Minibinder designs against an acyl-CoA thioesterase from Eubacteriales

Target sequence: MSQMRNDCVFFCPIRVRYGEVDQQGVVYNGNYVVYTDVAFEEFLRSKGYPYRKLVNEYASEVCHKKATFEYISSAFEGDMLEVGVRVVKVGNRSFTLGFEIYRQGEEDPLVTSEIVYVGYDTQKRSSRPITELMRKLLGA

Starting binder sequence: HRRDGEYDVRVTVRVTARPNRPKRLKVTYEVIDDDDDDDFAMSVSDLAFVDSALPFDRLLDDADGDERYTFLFRFSS

The two are predicted to dock like this:
Amino acid sequence: MSQMRNDCVFFCPIRVRYGEVDQQGVVYNGNYVVYTDVAFEEFLRSKGYPYRKLVNEYASEVCHKKATFEYISSAFEGDMLEVGVRVVKVGNRSFTLGFEIYRQGEEDPLVTSEIVYVGYDTQKRSSRPITELMRKLLGA
Amino acid sequence: HRRDGEYDVRVTVRVTARPNRPKRLKVTYEVIDDDDDDDFAMSVSDLAFVDSALPFDRLLDDADGDERYTFLFRFSS
């Protein structure tokens, strides 16, 4: 098993809220995809480039091509989560981020994910190369 | 003119069930491109919708050993 916490370059704190859980207080699996999106945007923001700025000013829009989630154990209403972000690889038209979601204070993740993002041209509705700015922000 | 706004998402659900161990659930969402000239990608909201529509509790309850399930969702945009 890879040690994932030490490989993360960024952690995003997220409090689990009432609207995100079922009757037993367990987070719906679909909300974890939203948590990864929040962490991705906050990661970029932490480098000075909120995602909307990247889209509007730097032609750096991306879309999801593939996403894998492994649900290991449950998070509950009121939990403080730490969503770790890891850069897995950066290709020509795509990059892959890994996400490791921890309950605060725990060493083992509750959920892990890998997501393939593709550079996206909104006007042509097609892929395009990852911009040099985005490569720099990802450490490539 | 290409057929705009329609794409498929293939969802593969794997359940690993072992005696005396917590069941593991692994889900892969992948955009299926039927047309070489149409590169579509799914949004986070599409992922959340697909995920909310899947019967994970039933798949987990029914699993006996390693199980694999495949679903196809079609979107218009």
């Amino acid at each position: 098993m890879s040690q994932m916490r030490n490989d993360c370059v960024f952690f995003c704190p997220i409090r689990v809220r009432y609207g995100e859980v079922d009757q037993q207080g367990v987070v719906y699996n679909g909300n974890y995809v939203v948590y990864t999106d929040v962490a991705f945007e906050e990661f970029l923001r932490s480098k000075g480039y909120p995602y909307r700025k990247l889209v509007n000013e730097y032609a750096s829009e991306v879309c999801h091509k593939k996403a894998t989630f492994e649900y290991i154990s449950s998070a509950f209403e009121g939990d403080m989560l730490e969503v770790g972000v890891r850069v897995v690889k950066v290709g020509n038209r795509s990059f892959t981020l890994g996400f490791e979601i921890y309950r605060q204070g725990e060493e083992d993740p509750l959920v892990t994910s890998e997501i393939v993002y593709v550079g996206y041209d909104t006007q042509k509705r097609s892929s395009r190369p990852i911009t040099e700015l985005m490569r720099k922000l990802l450490g490539a | 003119h290409r057929r705009d706004g329609e794409y498929d998402v293939r969802v593969t659900v794997r359940v690993t069930a072992r005696p005396n161990r917590p069941k593991r659930l692994k889900v892969t969402y992948e955009v299926i491109d039927d047309d070489d000239d149409d590169d579509f990608a799914m949004s986070v909201s599409d992922l959340a919708f697909v995920d909310s529509a899947l019967p994970f509790d039933r798949l987990l309850d029914d699993a006996d050993g390693d199980e694999r399930y495949t679903f196809l969702f079609r979107f218009s945009s």

All structures and changes in binding described here come from computer prediction, and none has been measured in the lab.

The R24Q, V27F design is predicted to bind far more weakly than the starting binder, which remains the working design. Originally, binder Arg24 forms a salt bridge with target Glu70, while binder Val27, on the same strand, pairs its backbone with target Phe69 and rests against Tyr71. The variant has no reliable bound structure. Losing the charge, crowding the strand with a ring, or both could be responsible.

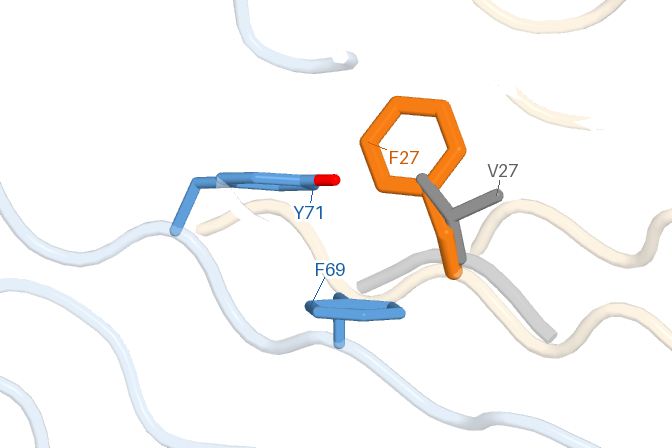
V27F beside target Phe69 and Tyr71, with the old side chain gray, the new one orange and target residues blue. These views use one predicted model apiece and draw its polar contacts as dashes; the text counts only contacts that most of the models share.

With L25Y and K26E in place, the binder is predicted to underperform the working design, and neither is kept. Both strand positions keep their partners: Tyr25 pairs with and packs against target Tyr71, and Glu26 lies against target Thr68. The contacts do not explain the drop, although a new negative charge near target Glu70 may be unwelcome.

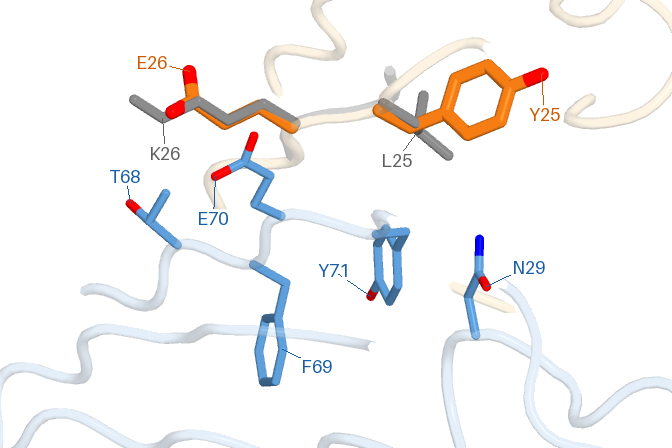
L25Y and K26E with target Thr68, Phe69, Glu70 and Tyr71.

The binder bearing V27Y and E30A is expected to engage the target far less tightly than the working design, so both are dropped. Binder Val27 previously touched target Tyr71, and binder Glu30 lay against target Lys66. No dependable complex emerges. A second aromatic at 27 again suggests crowding, but removing an acid beside a lysine could also contribute.

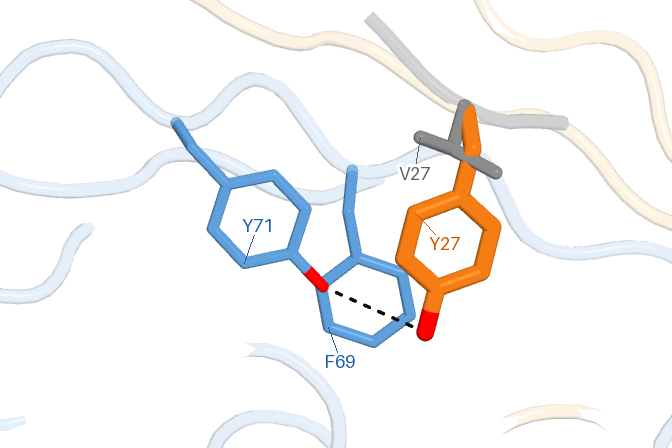
V27Y with target Phe69 and Tyr71.

According to the prediction, the L25I, V44M design binds about as well as the working design, which stays unchanged. Ile25 preserves leucine's contacts with target Tyr71. On the binder's first helix, Met44 still meets target Val33 and Asp37 but loses valine's contact with His64. Both sites seem to allow some variation in hydrophobic shape.

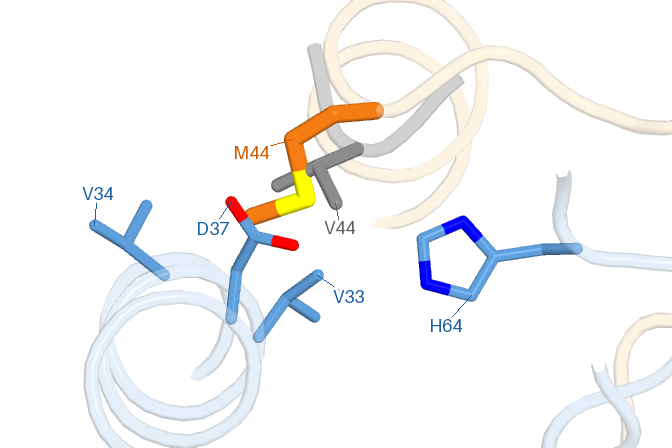
V44M with target Val33, Val34, Asp37 and His64.

After T28V and E30V, the modelled binder holds the target far more loosely than the working design, and the pair is discarded. Binder Thr28 had hydrogen bonded to target Thr68 and, like Glu30, touched target Lys66. The variant cannot be placed with confidence. Valine resembles threonine in shape but lacks its hydroxyl, so this stretch may need polar side chains at one or both positions.

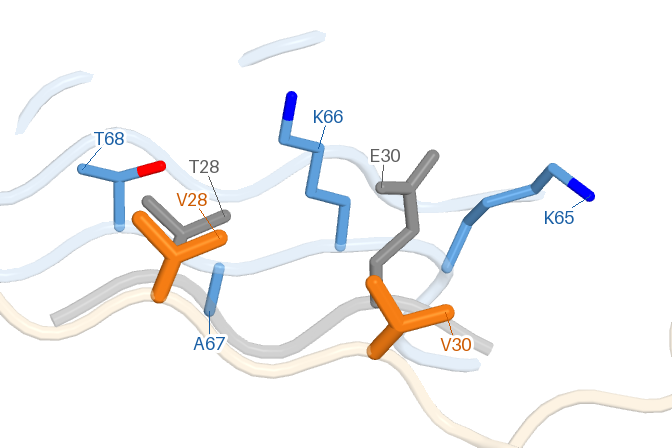
T28V and E30V with target Lys65, Lys66, Ala67 and Thr68.

For V27I and Y29R, predicted binding moves downward, and the working design stands. Ile27 reproduces valine's contacts. Arg29 keeps the backbone hydrogen bond to target Ala67 but gives up tyrosine's packing against Ala67 and Phe69, and binder Asp51 stops packing against target Asn29. A charge may be poorly suited to this nonpolar patch, though the extra bulk at 27 cannot be excluded.

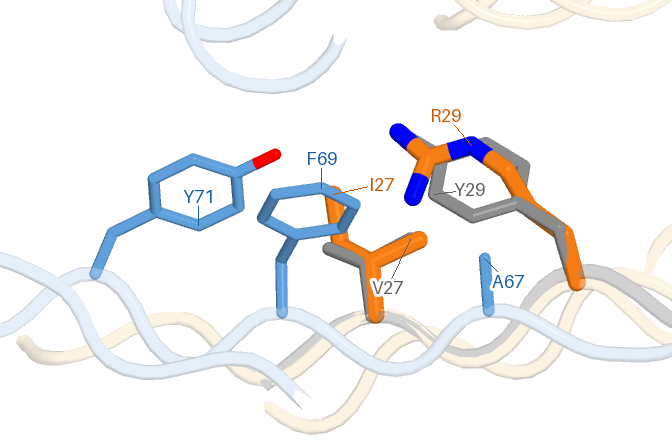
Y29R and V27I with target Ala67, Phe69 and Tyr71.

The V27L, L47V design is expected to bind on par with the working design and is not adopted. Leu27 retains the contacts with target Phe69 and Tyr71, so a somewhat larger aliphatic residue can fit. The shorter Val47, on the first helix, keeps target Val33 but loses His64. New contacts from binder Phe40 to target Lys65 and from binder Met42 to target Ala67 may compensate.

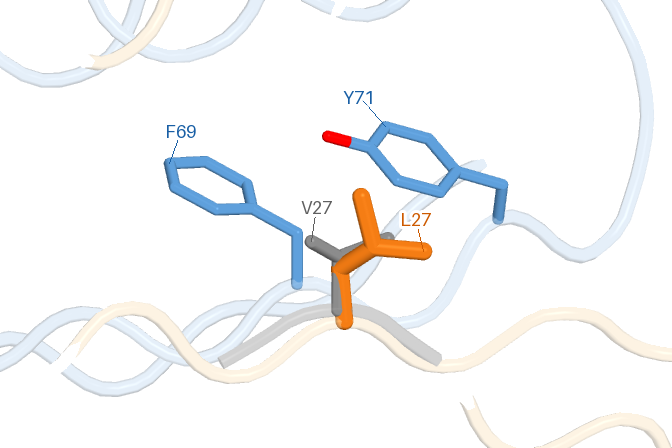
V27L with target Phe69 and Tyr71.

With Y29S and M42H in place, the binder roughly matches the working design in the prediction, and neither is retained. Ser29 keeps only the backbone bond to target Ala67. In the binder's loop, His42 still touches target His64 but loses methionine's backbone pairing with it and the contact with Lys66. Binder Phe40 gains target Cys63 and Val118, perhaps offsetting these losses. The ring at 29 appears dispensable, so its absence alone is unlikely to explain the arginine result.

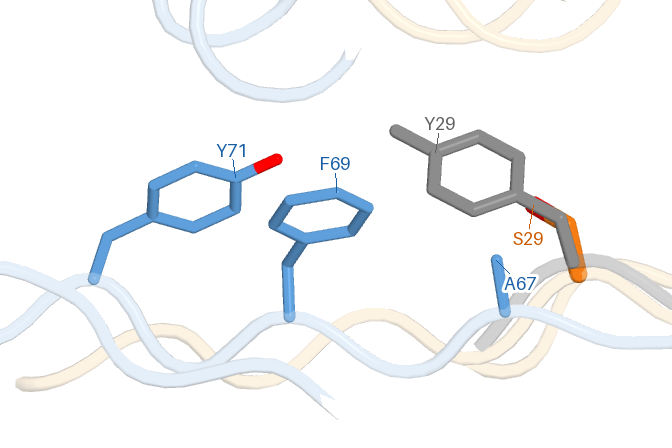
Y29S with target Ala67, Phe69 and Tyr71.

The binder bearing V27A and M42D is predicted to engage the target less tightly than the working design, and both are set aside. Ala27 maintains backbone pairing with target Phe69 but no longer reaches Tyr71. Asp42 makes no lasting contact, whereas methionine met target His64 and Lys66. Either loss of packing could account for the decline.

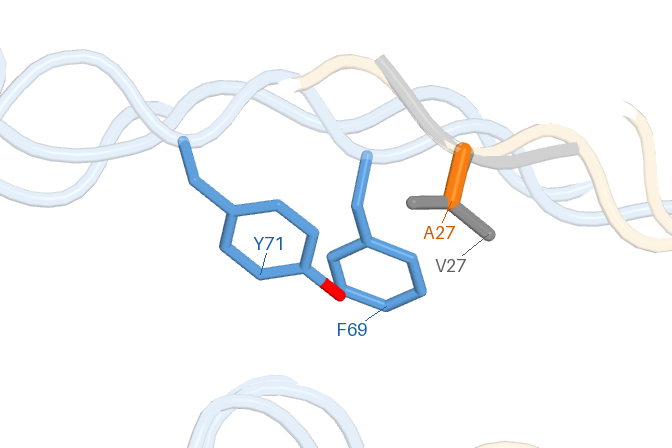
V27A with target Phe69 and Tyr71.

According to the prediction, the A41G, A48F design binds better than the working design and takes its place. In the loop, Ala41 packed against target Cys63, while Gly41 only grazes Cys63 and His64. On the first helix, Ala48 had no consistent contact, but Phe48 reaches target Gly30 and Asn31. A glycine leaves room on a helix surface for a larger partner, so added packing is a plausible cause, though loop flexibility may also help.

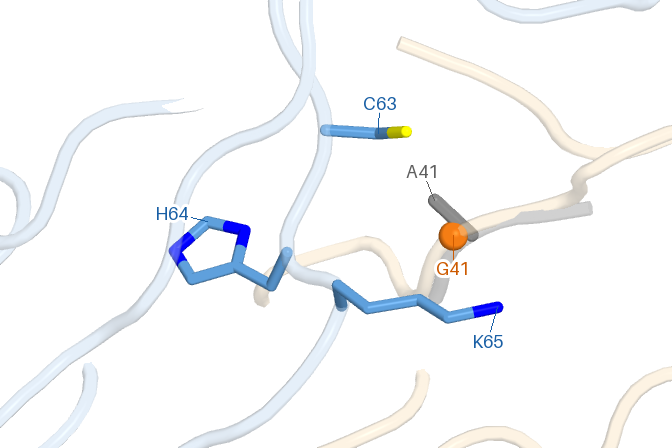
A41G with target Cys63, His64 and Lys65.

After R24M and D33Y, the binder is expected to hold the target far more loosely than the working design, so neither goes forward. Methionine cannot replace the salt bridge from binder Arg24 to target Glu70, and tyrosine removes a loop acid that brushed target Lys65. No trustworthy complex is obtained. Both designs lacking Arg24 fare very poorly, which points to its charge, though each carries a second mutation.

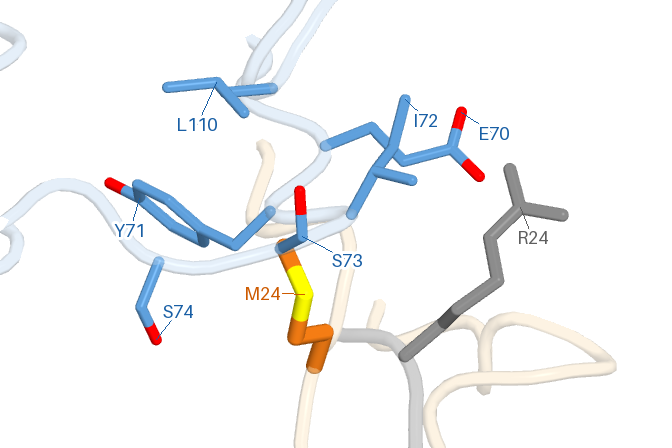
R24M, laid onto the earlier design's pose, with target Glu70, Tyr71 and Ile72.

D4T and K26P send predicted binding sharply downward, and both are dropped. Binder Asp4, in a loop, had formed a salt bridge with target Arg125, and binder Lys26 had rested on target Thr68. The variant's placement is uncertain. Proline lacks a backbone NH and tends to distort strands, so it may disrupt the pairing on either side of it, and the lost salt bridge may matter too.

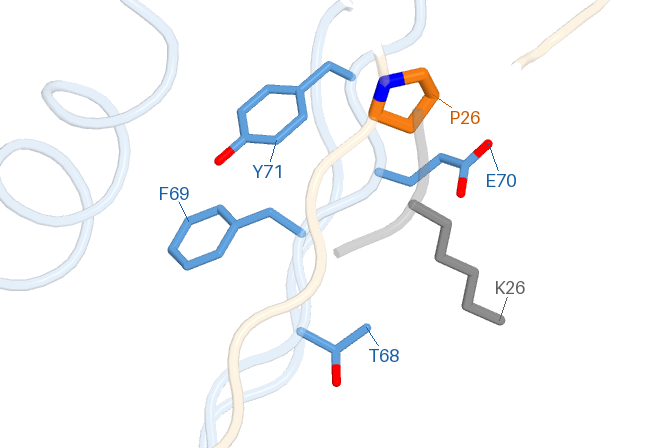
K26P with target Thr68, Phe69, Glu70 and Tyr71.

The Y29M, V31H design is predicted to bind more strongly than the working design, and both mutations are carried forward. Met29 keeps the backbone bond to target Ala67 and the packing against Phe69, though it no longer packs on Ala67. His31 pairs with and touches target Lys65, as valine did. Binder Asp51 gains a hydrogen bond to target Tyr71. Flexible, uncharged methionine may let the neighboring helix settle better, but the two effects are not separated.

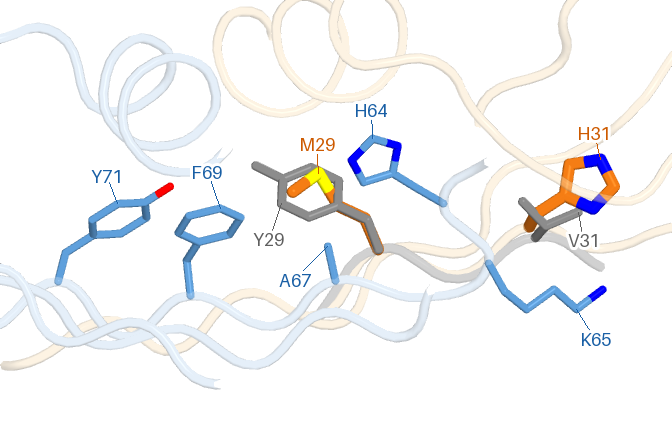
Y29M and V31H with target Lys65, Ala67, Phe69 and Tyr71.

With R3F and F56D in place, the binder is computed to underperform the working design, which is retained. Loop position 3 has no stable target contact with either side chain. On the second helix, Asp56 trades phenylalanine's packing against target Asn29 for a hydrogen bond to it. That bond may not repay the lost nonpolar surface, although an indirect effect from position 3 is possible.

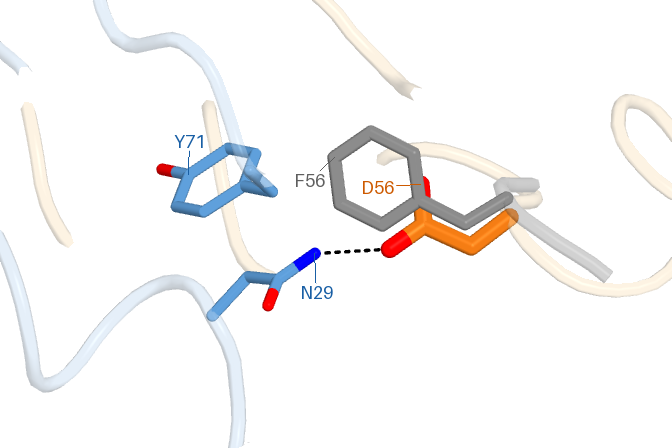
F56D with target Asn29 and Tyr71.

The binder bearing F40G and D51I is predicted to engage the target more tightly and becomes the working design. Loop residue Phe40 had packed against target Cys63, Val118, Tyr120, Arg125 and Ser126, an area that glycine only skims. On the first helix, Ile51 gives up aspartate's hydrogen bonds to target Gly30 and Tyr71, stays against Asn29 and Gly30, and adds Phe69. Replacing a charge with a hydrophobic group beside that ring may be favorable, and glycine may let the loop relax.

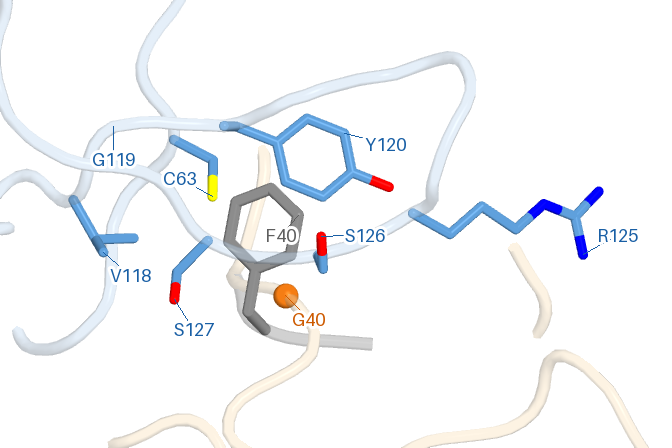
F40G with target Cys63, Val118, Tyr120, Arg125 and Ser126.

According to the prediction, the L25M, F48V design binds much like the working design, so neither is taken up. Met25 retains backbone pairing with target Tyr71 but loses the side-chain packing, while binder Phe56 picks up a contact with that tyrosine. Val48 touches target Gly30 and Val33, where phenylalanine covered Gly30, Asn31 and Val34. Position 48 apparently does not require a ring.

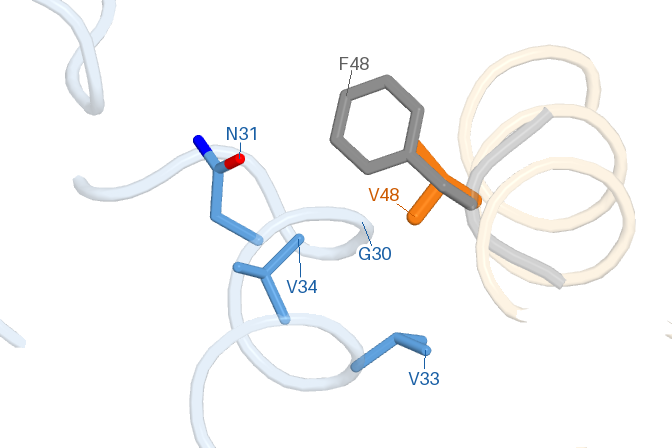
F48V with target Gly30, Asn31, Val33 and Val34.

After K26R and S43T, the modelled binder holds the target about as tightly as the working design, which is kept. Arg26 lies against target Thr68 as lysine did, and loop residue Thr43, like serine, only brushes target His64. Both mutations preserve the local chemistry, consistent with the unchanged outcome.

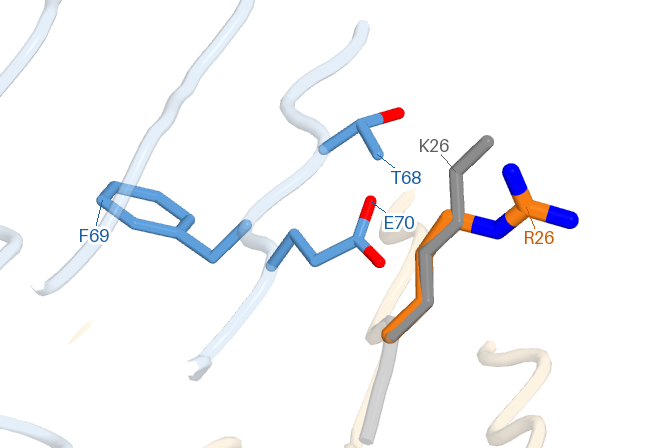
K26R with target Thr68, Phe69 and Glu70.

F48L and I51V leave predicted binding essentially level, and the working design stands. Leu48 keeps target Gly30 and Val34 but loses Asn31, while Val51 keeps target Asn29 and Gly30 but falls short of Phe69. Neither lost contact therefore seems essential, and smaller hydrophobic residues appear adequate on this helix face.

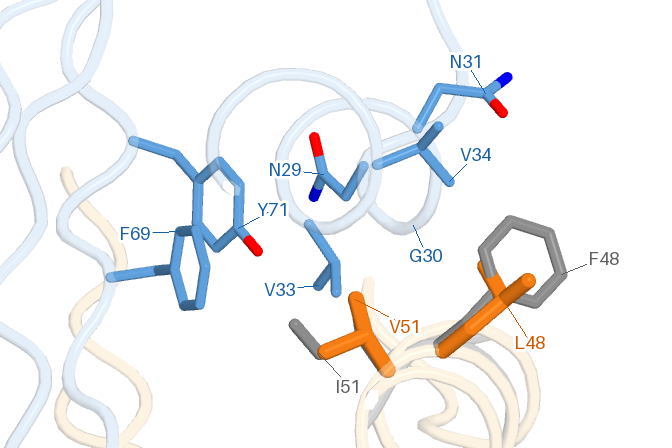
I51V and F48L with target Asn29, Gly30, Asn31, Val34 and Phe69.

The best design overall carries Y29M, V31H, F40G, A41G, A48F and D51I. It has a confidently modelled interface and is predicted to bind far better than the starting binder.

Final sequence: HRRDGEYDVRVTVRVTARPNRPKRLKVTMEHIDDDDDDDGGMSVSDLFFVISALPFDRLLDDADGDERYTFLFRFSS

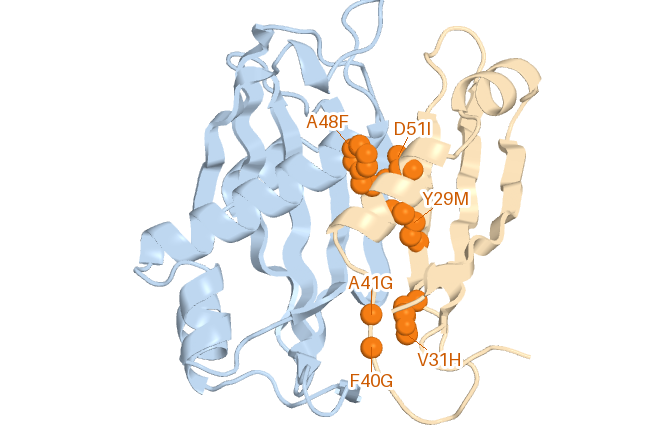
The final complex, with the target pale blue, the binder pale orange and side chains that differ from the start as orange spheres.

The predictions favor a binder strand whose positions 25, 27, 29 and 31 pair through the backbone with target Tyr71, Phe69, Ala67 and Lys65. Along it they favor arginine at 24 facing target Glu70, an aliphatic residue or methionine at 25, lysine or arginine at 26, valine or leucine at 27, threonine at 28 and an uncharged residue at 29. The best design has Met29 and His31, and keeps Glu30, whose replacements both occur in designs that fare very poorly.

In the binder's loop, the predictions favor glycines at 40 and 41, with Met42 paired to target His64. In the final model, binder Asp33 and Asp38 also form salt bridges with target Lys65. The helices do best with hydrophobic side chains at 44, 47, 48, 51 and 56, covering the target surface from Asn29 to Asp37, and exact size seems to matter little at the first four.

The changes to avoid, according to the predictions, are removing Arg24, placing an aromatic or alanine at 27, proline or glutamate at 26, arginine at 29 or aspartate at 42 or 56, and making both 28 and 30 nonpolar. Every mutation is tested with a partner, so these preferences are inferences from pairs.